The target is a VRR-NUC domain-containing protein from Halobacteria.

Target sequence: MPITTRYTVENWRTGEMAIRSIPDEVLSLSFEEVLEISFGRFRSVDLNPVELLFACTFLHNGWRVVRTPMNRNHPIAESNTVAIERATGVEDALFGSGVPDLFLWDTDGRHRFVEVKASEDSLNENQREWAETYDWELDIAQLAHADESLSDEEIMERNRLT

Starting minibinder sequence: GFNMTLEELLKVMKEKGMNFDEDTHTLTLPISGKFTADEQISNLEEVKDLVEKMIDSGNPDVETLEKILVLVNVHITLVKLRKQ

A model of the two together, with the target as the first chain:
């Protein structure tokens, strides 16, 4: 399968889209960084590869990144929930159909949810409903088609979801 | 019995251009261009096999070995996703 080298980030609220290169490689990771992203389950982590790629990309771009919690009662989910609750003030948005995959924040107090998509995927009904129900910042981060002959503009057209 | 020590594992990893920092629990891969993607995947899978055998044999450093295993699996996934 061809290797993808680009991705798009589309702001759901404005429809603005940027195209970027996937970093050449992630060379250095700490266990604590992976634990934070992986919802704290380091022994049995089966991370979705696309989620992992984007989480590491955003982390190295200066964001703090957590995976949104999948289970309200999991003990390690509490630390991720606390970070998101401090930013949003709403717990119930975190547990339900269509919750975006990642939550990002930085030291300037900016935050956003990010839905992660593989090449040529789209939002399902639950994800669209969540995006329409809540008004927090939401980006769609989507891998580009791997065909290197495609222009940036062609990639952006294929990936547009708004 | 399989009886490789953690110290011996870390030396094997360094020979493959990888460094695991025991204080920060950080795994660092060789710099870009030192190995092809296929070579790096092969090196990572060799380390993975050694770590799994060490854990299965009851190695006393199991907590550290489990961290190394997680990091090796993450890096295999990233290298495969980025290059094949």
């Amino acid at each position: 399968m061809p290797i993808t080298t680009r991705y798009t980030v589309e702001n759901w609220r404005t429809g603005e889209m940027a195209i970027r290169s996937i970093p050449d490689e992630v060379l250095s990771l700490s266990f604590e960084e992976v634990l934070e992203i992986s919802f704290g389950r380091f022994r049995s982590v089966d991370l979705n590869p696309v989620e992992l790629l984007f989480a590491c990309t955003f982390l190295h771009n200066g964001w703090r990144v957590v995976r949104t919690p999948m289970n309200r009662n999991h003990p390690i989910a509490e630390s991720n929930t606390v970070a998101i609750e401090r930013a949003t003030g709403v717990e119930d948005a975190l547990f339900g159909s269509g919750v975006p995959d990642l939550f990002l924040w930085d030291t300037d107090g900016r935050h956003r949810f990010v839905e992660v998509k593989a090449s040529e995927d789209s939002l399902n009904e639950n994800q669209r409903e969540w995006a329409e129900t809540y008004d927090w910042e939401l980006d769609i981060a989507q891998l580009a088609h791997a065909d290197e002959s495609l222009s940036d503009e062609e990639i952006m057209e294929r990936n547009r979801l708004t | 019995g399989f009886n490789m020590t953690l110290e011996e594992l870390l030396k094997v990893m360094k020979e493959k251009g990888m460094n695991f920092d025991e204080d920060t629990h950080t795994l660092t891969l060789p710099i870009s261009g030192k190995f092809t993607a296929d070579e790096q995947i092969s090196n990572l899978e060799e380390v993975k096999d050694l770590v799994e055998k060490m854990i299965d044999s009851g190695n006393p450093d199991v907590e550290t070995l489990e961290k190394i295993l997680v990091l090796v699996n993450v890096h295999i996934t990233l290298v495969k996703l980025r290059k094949q």

All structures and binding effects described here are computed, not measured.

## Design 1

The starting binder, the first baseline, receives L27N+L78W+R82V. Its strand residue Leu27 pairs with the backbone of target Leu29. In its third helix, Leu78 contacts target Val26, Leu52 and Leu53, and Arg82 forms a salt bridge with target Asp24.

For binding, the combination is predicted to be harmful. No reliable pose emerges, so the cause is uncertain, although tryptophan may crowd the space that leucine fills.

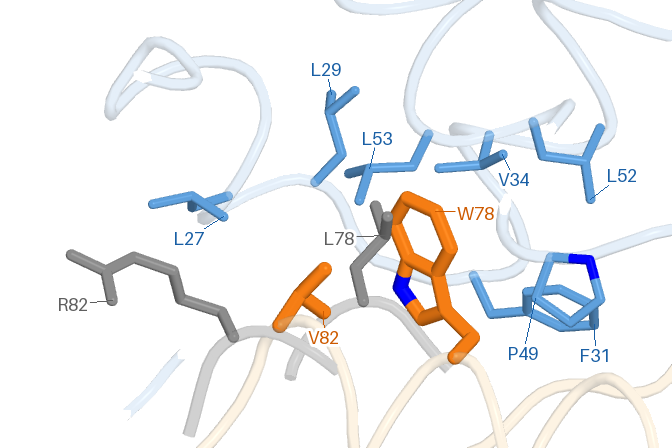
L78W and R82V near target Leu27, Leu52 and Leu53, with old side chains gray, new ones orange and target residues blue. Each close-up shows one of several predicted models, with close polar atoms joined by dashes; only those that persist from model to model count as bonds in the text.

## Design 2

L81F+R82W alters the end of the third helix, where Leu81 touches target Pro49 and Leu53, and Arg82 pairs with target Asp24.

The substitutions are expected to strengthen the complex, and this design becomes the baseline. Phe81 adds target Val50 and Leu143 to its contacts, while Trp82 trades the salt bridge for Ile3, Ile22 and Leu53. Together they probably bury more nonpolar surface.

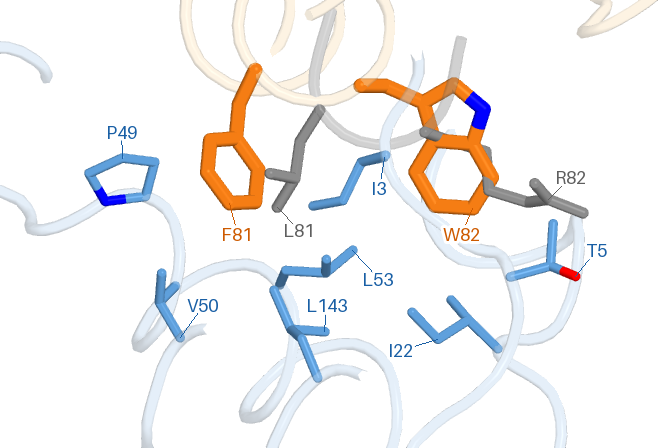
L81F and R82W beside target Ile3, Ile22, Pro49, Leu53 and Leu143.

## Design 3

In V70A+L71R+Q84F, Val70 ordinarily rests on target Phe31 and Phe42, and Leu71 on target Leu29, Ser30 and Phe31. Terminal Gln84 has no lasting contact.

Predicted affinity ends up far lower, and the binder cannot be placed with confidence. A plausible liability is arginine's charge against a hydrophobic patch.

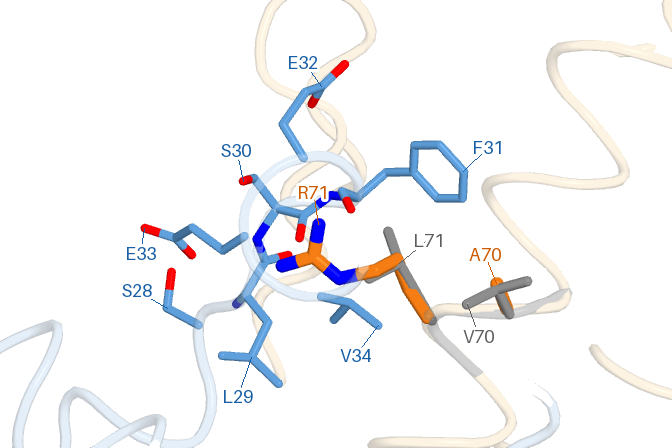
V70A and L71R, overlaid on the baseline pose, near target Leu29 and Phe31.

## Design 4

T24N+H75E+T77L replaces loop residue Thr24, which grazes target Ser30 and Glu32, and helix residues His75, against target Leu27 and Leu29, and Thr77, against target Pro49.

The modelled association deteriorates sharply, leaving no dependable pose. Glutamate between two leucines would be costly to bury, though the other substitutions may contribute.

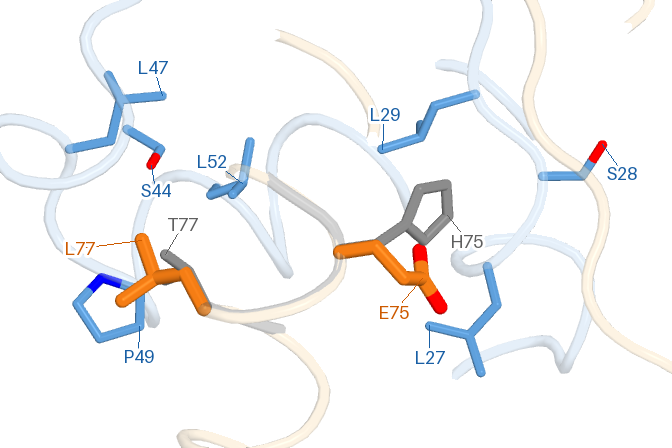
H75E and T77L, overlaid on the baseline pose, near target Leu27, Leu29 and Pro49.

## Design 5

T24I+L27K revisits Thr24, at the fringe of the interface, and binder Leu27, backbone partner of target Leu29.

With both in place, predicted binding falls steeply and the pose is unresolved. Lysine can make the same backbone bond, so any harm it does may come from disturbing the binder's own packing.

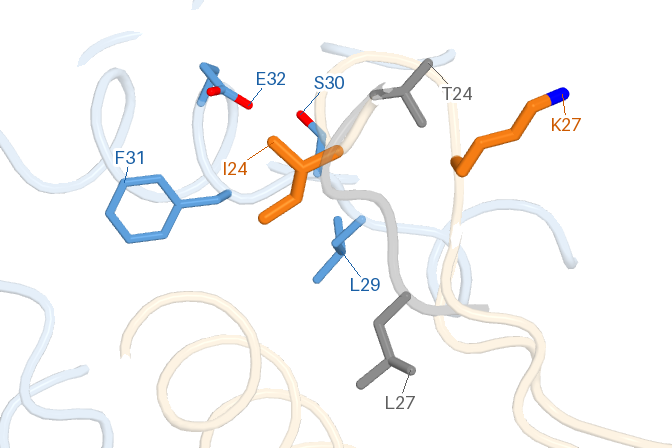
T24I and L27K, overlaid on the baseline pose, near target Leu29 and Glu32.

## Design 6

T26V+H75G+F81W changes strand residue Thr26, on target Leu29 and Ser30; His75, on target Leu27 and Leu29; and Phe81, on target Pro49, Val50, Leu53 and Leu143.

The set is predicted to harm binding. Val26 shifts to target Ser28 and Ser30, Gly75 only brushes Leu29, and Trp81 exchanges Leu53 and Leu143 for Ala118. Poorer coverage of the target's leucines probably outweighs a new backbone bond from binder Ile31 to target Glu25.

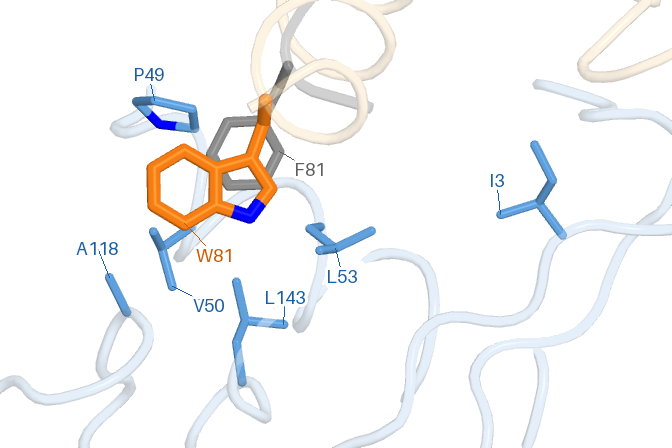
F81W among target Pro49, Val50, Leu53, Ala118 and Leu143.

## Design 7

L27M alone changes the strand residue that pairs with target Leu29.

It is expected to leave the complex about as stable, and the baseline stands. Met27 keeps the backbone bond, and binder His75 gains a hydrogen bond to the backbone of target Leu27. Methionine apparently serves as well as leucine, being similarly sized and nonpolar.

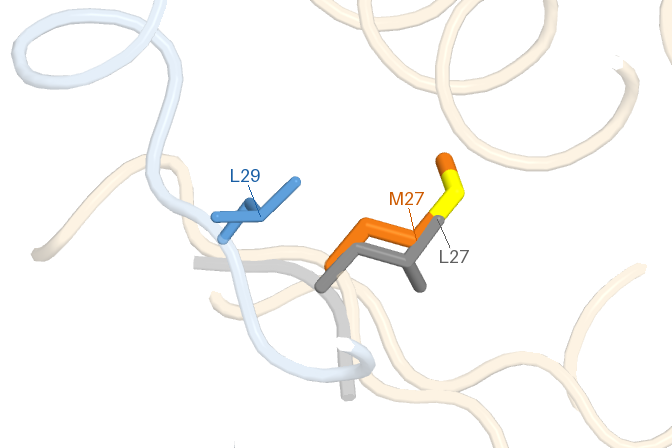
L27M opposite target Leu29.

## Design 8

L71W+V79I+W82F lies within the third helix. Leu71 touches target Leu29, Ser30 and Phe31, Val79 has no steady partner, and Trp82 touches target Ile3, Ile22 and Leu53.

Predicted affinity comes out much lower, without a credible pose. All three remain hydrophobic, so shape is the likelier problem, perhaps the bulk of Trp71.

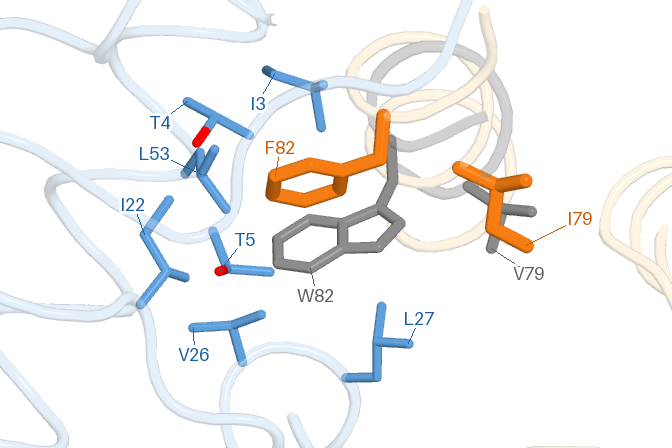
V79I and W82F, overlaid on the baseline pose, near target Ile3, Ile22 and Leu53.

## Design 9

In L29I+S32K+V70T, binder Leu29 pairs with the backbone of target Leu27, loop residue Ser32 has no persistent contact, and Val70 touches target Phe31 and Phe42.

The modelled association improves, giving a new baseline. Ile29 preserves the pairing, and Thr70 retains only Phe31. Lys32 forms salt bridges with target Asp24 and Glu25, and both it and binder Ile31 bond to the Glu25 backbone. Anchoring this acidic loop is a likely explanation, though no substitution is tested alone.

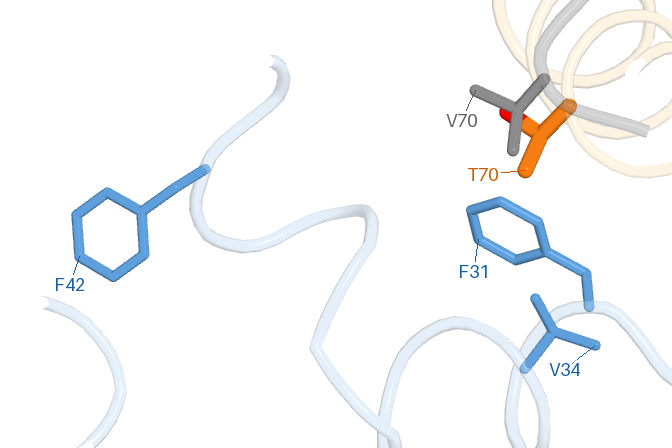
V70T beside target Phe31, Val34 and Phe42.

## Design 10

A37W+V74R replaces Ala37, in the second helix and without steady target contact, and Val74, which sits against target Leu52.

With these in place, computed binding falls heavily and no convincing pose remains. Arginine probably suits valine's nonpolar site poorly, although Trp37 could also disturb the fold.

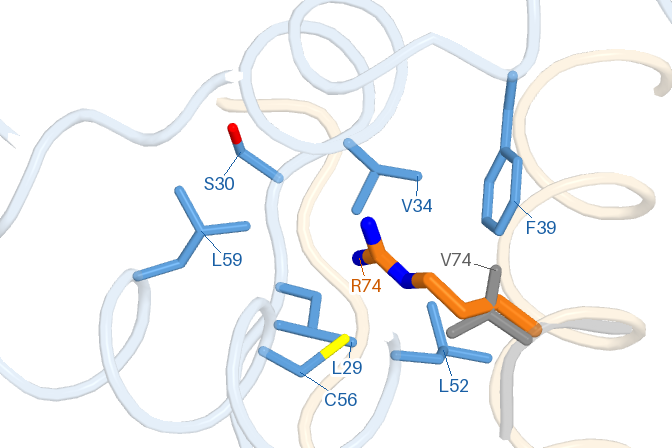
V74R, overlaid on the baseline pose, near target Leu29, Val34 and Leu52.

## Design 11

W82M replaces a tryptophan that, in the current baseline, touches only target Ile22.

For binding, this substitution is predicted to be beneficial, and it is carried forward. Met82 contacts target Leu53 instead. Its flexible chain may settle against that helix more easily than a rigid ring does.

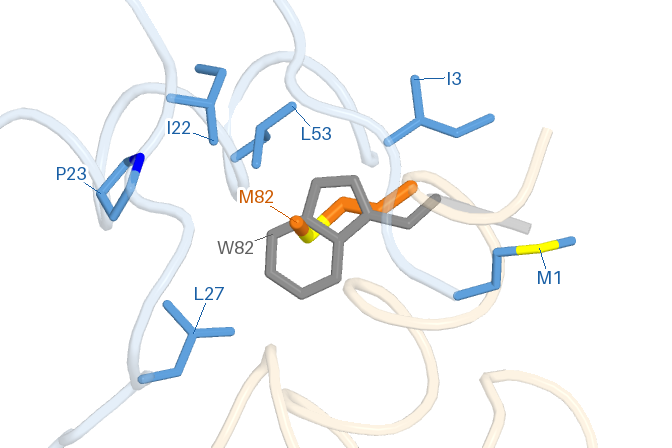
W82M near target Ile22, Leu27 and Leu53.

## Design 12

L27M+S42E+I76L combines the backbone partner of target Leu29 with two helix positions, Ser42 and Ile76, that lack stable target contacts.

The combination is expected to weaken the complex. Met27 keeps its bond, Glu42 and Leu76 stay off the target, and small shifts elsewhere do not explain the result. Since L27M was neutral earlier, the other two are more suspect.

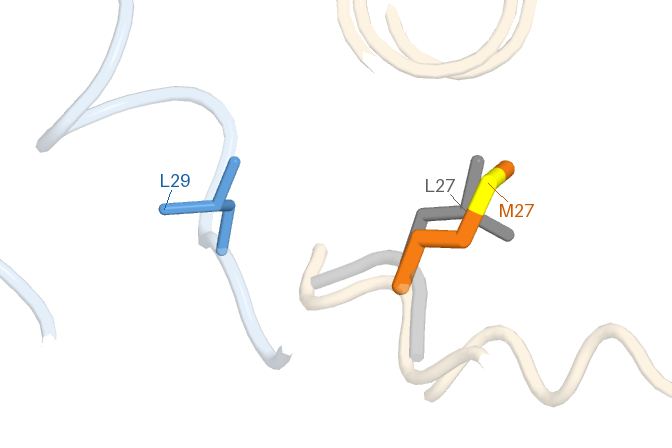
L27M next to target Leu29.

## Design 13

In L27M+I31L+H75F, binder Leu27 pairs with target Leu29, loop residue Ile31 touches target Pro2 and Asp24 through Leu27, and His75 now touches only target Leu27.

Predicted affinity is higher, and this design becomes the baseline. Met27 keeps the pairing, Leu31 swaps target Pro2 for Pro23, and Phe75 spans target Leu27, Ser28 and Leu29. Binder Ile29 also gains contact with target Leu27. Fuller nonpolar coverage of this strand probably helps, though the credit cannot be divided.

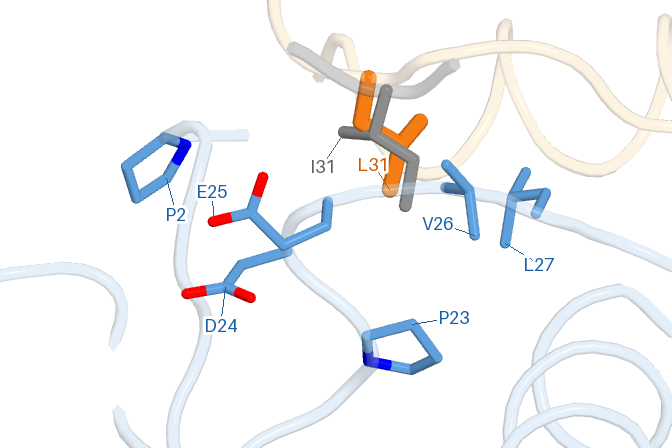
I31L along target Pro23, Asp24, Glu25, Val26 and Leu27.

## Design 14

I29F+P30L+L71A changes Ile29, which pairs with and leans on target Leu27; Pro30, which skims target Glu25 and Val26; and Leu71, on target Leu29, Ser30 and Phe31.

The modelled association deteriorates greatly. Phe29 keeps only the backbone bond, Leu30 remains peripheral, and Ala71 loses all three contacts, merely grazing target Val34. Binder His25 and Thr70 also let go of target Glu32 and Phe31, respectively. A cavity left at position 71 may loosen the whole region.

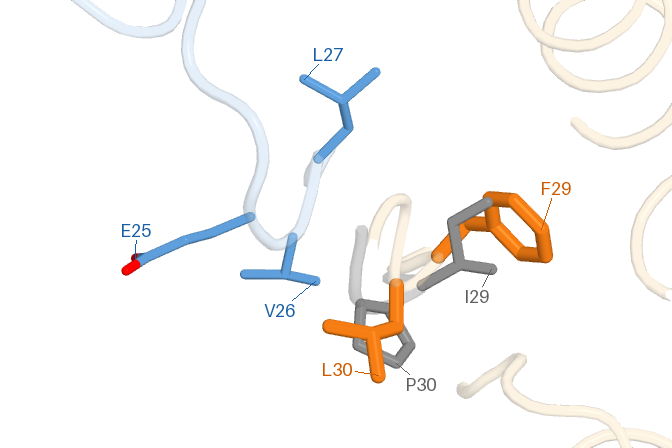
I29F and P30L near target Glu25, Val26 and Leu27.

## Design 15

In H25G+T28K+S42E, strand residue His25 bonds to the backbone of target Phe31 and to Glu32, Thr28 hydrogen-bonds to target Ser28, and Ser42 has no steady partner.

With these substitutions, predicted binding falls. Gly25 keeps only the backbone bond, Lys28 touches target Val26 and Ser28 without a hydrogen bond, and Glu42 finds no partner. The two lost polar bonds are a plausible cause.

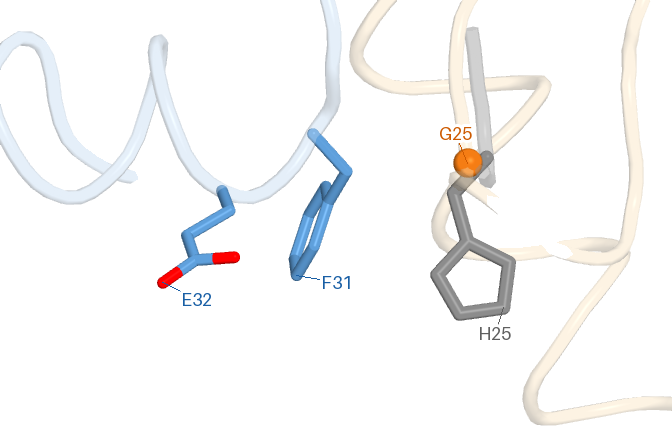
H25G beside target Phe31 and Glu32.

## Design 16

M27L+F75D+F81N restores leucine opposite target Leu29 and replaces two rings: Phe75, on target Leu27 through Leu29, and Phe81, on target Pro49, Val50, Leu53 and Leu143.

The set is predicted to be very harmful, and no trustworthy pose results. Leucine is tolerated at position 27 in earlier baselines, which points to the small polar residues facing hydrophobic surfaces.

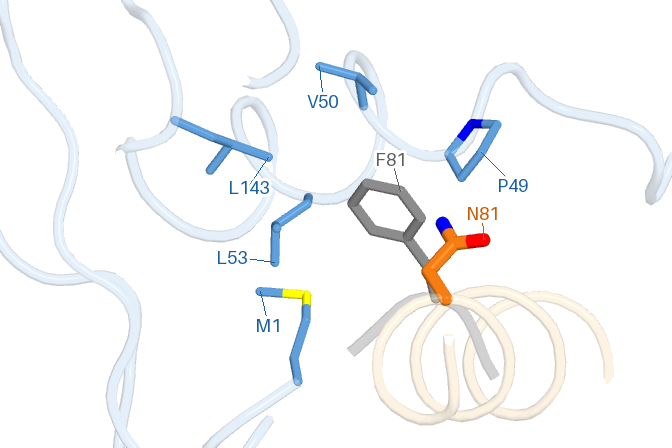
F81N, overlaid on the baseline pose, near target Pro49, Val50, Leu53 and Leu143.

## Design 17

H25F replaces the histidine that pairs with the backbone of target Phe31 and hydrogen-bonds to Glu32.

It is expected to weaken the complex. Phe25 retains the backbone bond but loses Glu32, as glycine did. A ring alone seems insufficient, suggesting that histidine's polar nitrogens matter.

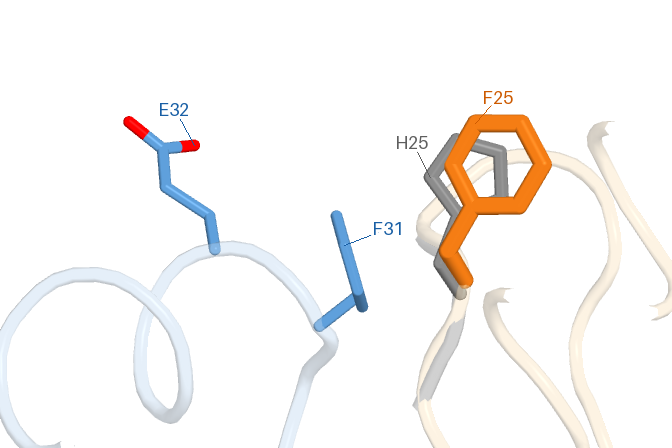
H25F beside target Phe31 and Glu32.

## The final design

Design 13 is the best overall, with a confidently modelled interface and far better predicted binding than the start. It carries L27M+L29I+I31L+S32K+V70T+H75F+L81F+R82M.

Final sequence: GFNMTLEELLKVMKEKGMNFDEDTHTMTIPLKGKFTADEQISNLEEVKDLVEKMIDSGNPDVETLEKILTLVNVFITLVKFMKQ

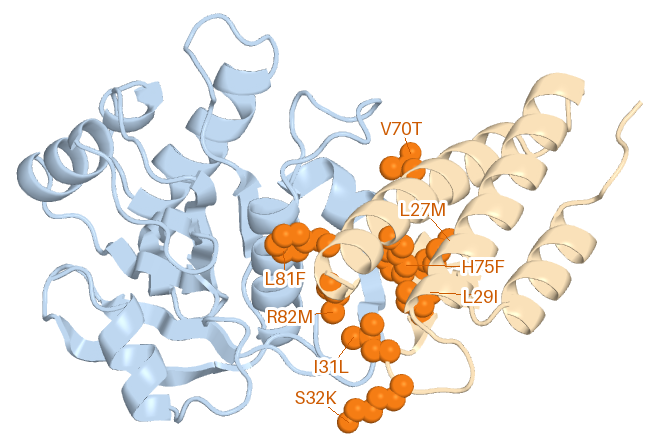
The final complex, with the target pale blue, the binder pale orange and side chains that differ from the start as orange spheres.

The predictions favor a binder strand whose positions 25, 27 and 29 pair with target Phe31, Leu29 and Leu27. Histidine is preferred at 25, where it reaches target Glu32, and leucine or methionine at 27. Thr28 supplies a hydrogen bond to target Ser28. In the adjoining loop, an aliphatic residue at 31 and lysine at 32 suit the target's acidic stretch around Glu25.

The third helix should present a largely nonpolar face: Leu71 against target Phe31, Val74 and Leu78 against Leu52, Phe75 over the target strand, Phe81 between Pro49 and Leu143, and flexible Met82 against Leu53. Although most of the evidence comes from combined substitutions, the predictions argue against charges at 71, 74 and 75, polar residues at 27 and 81, shrinking 71 or 75, and tryptophan at 71, 78 or 81.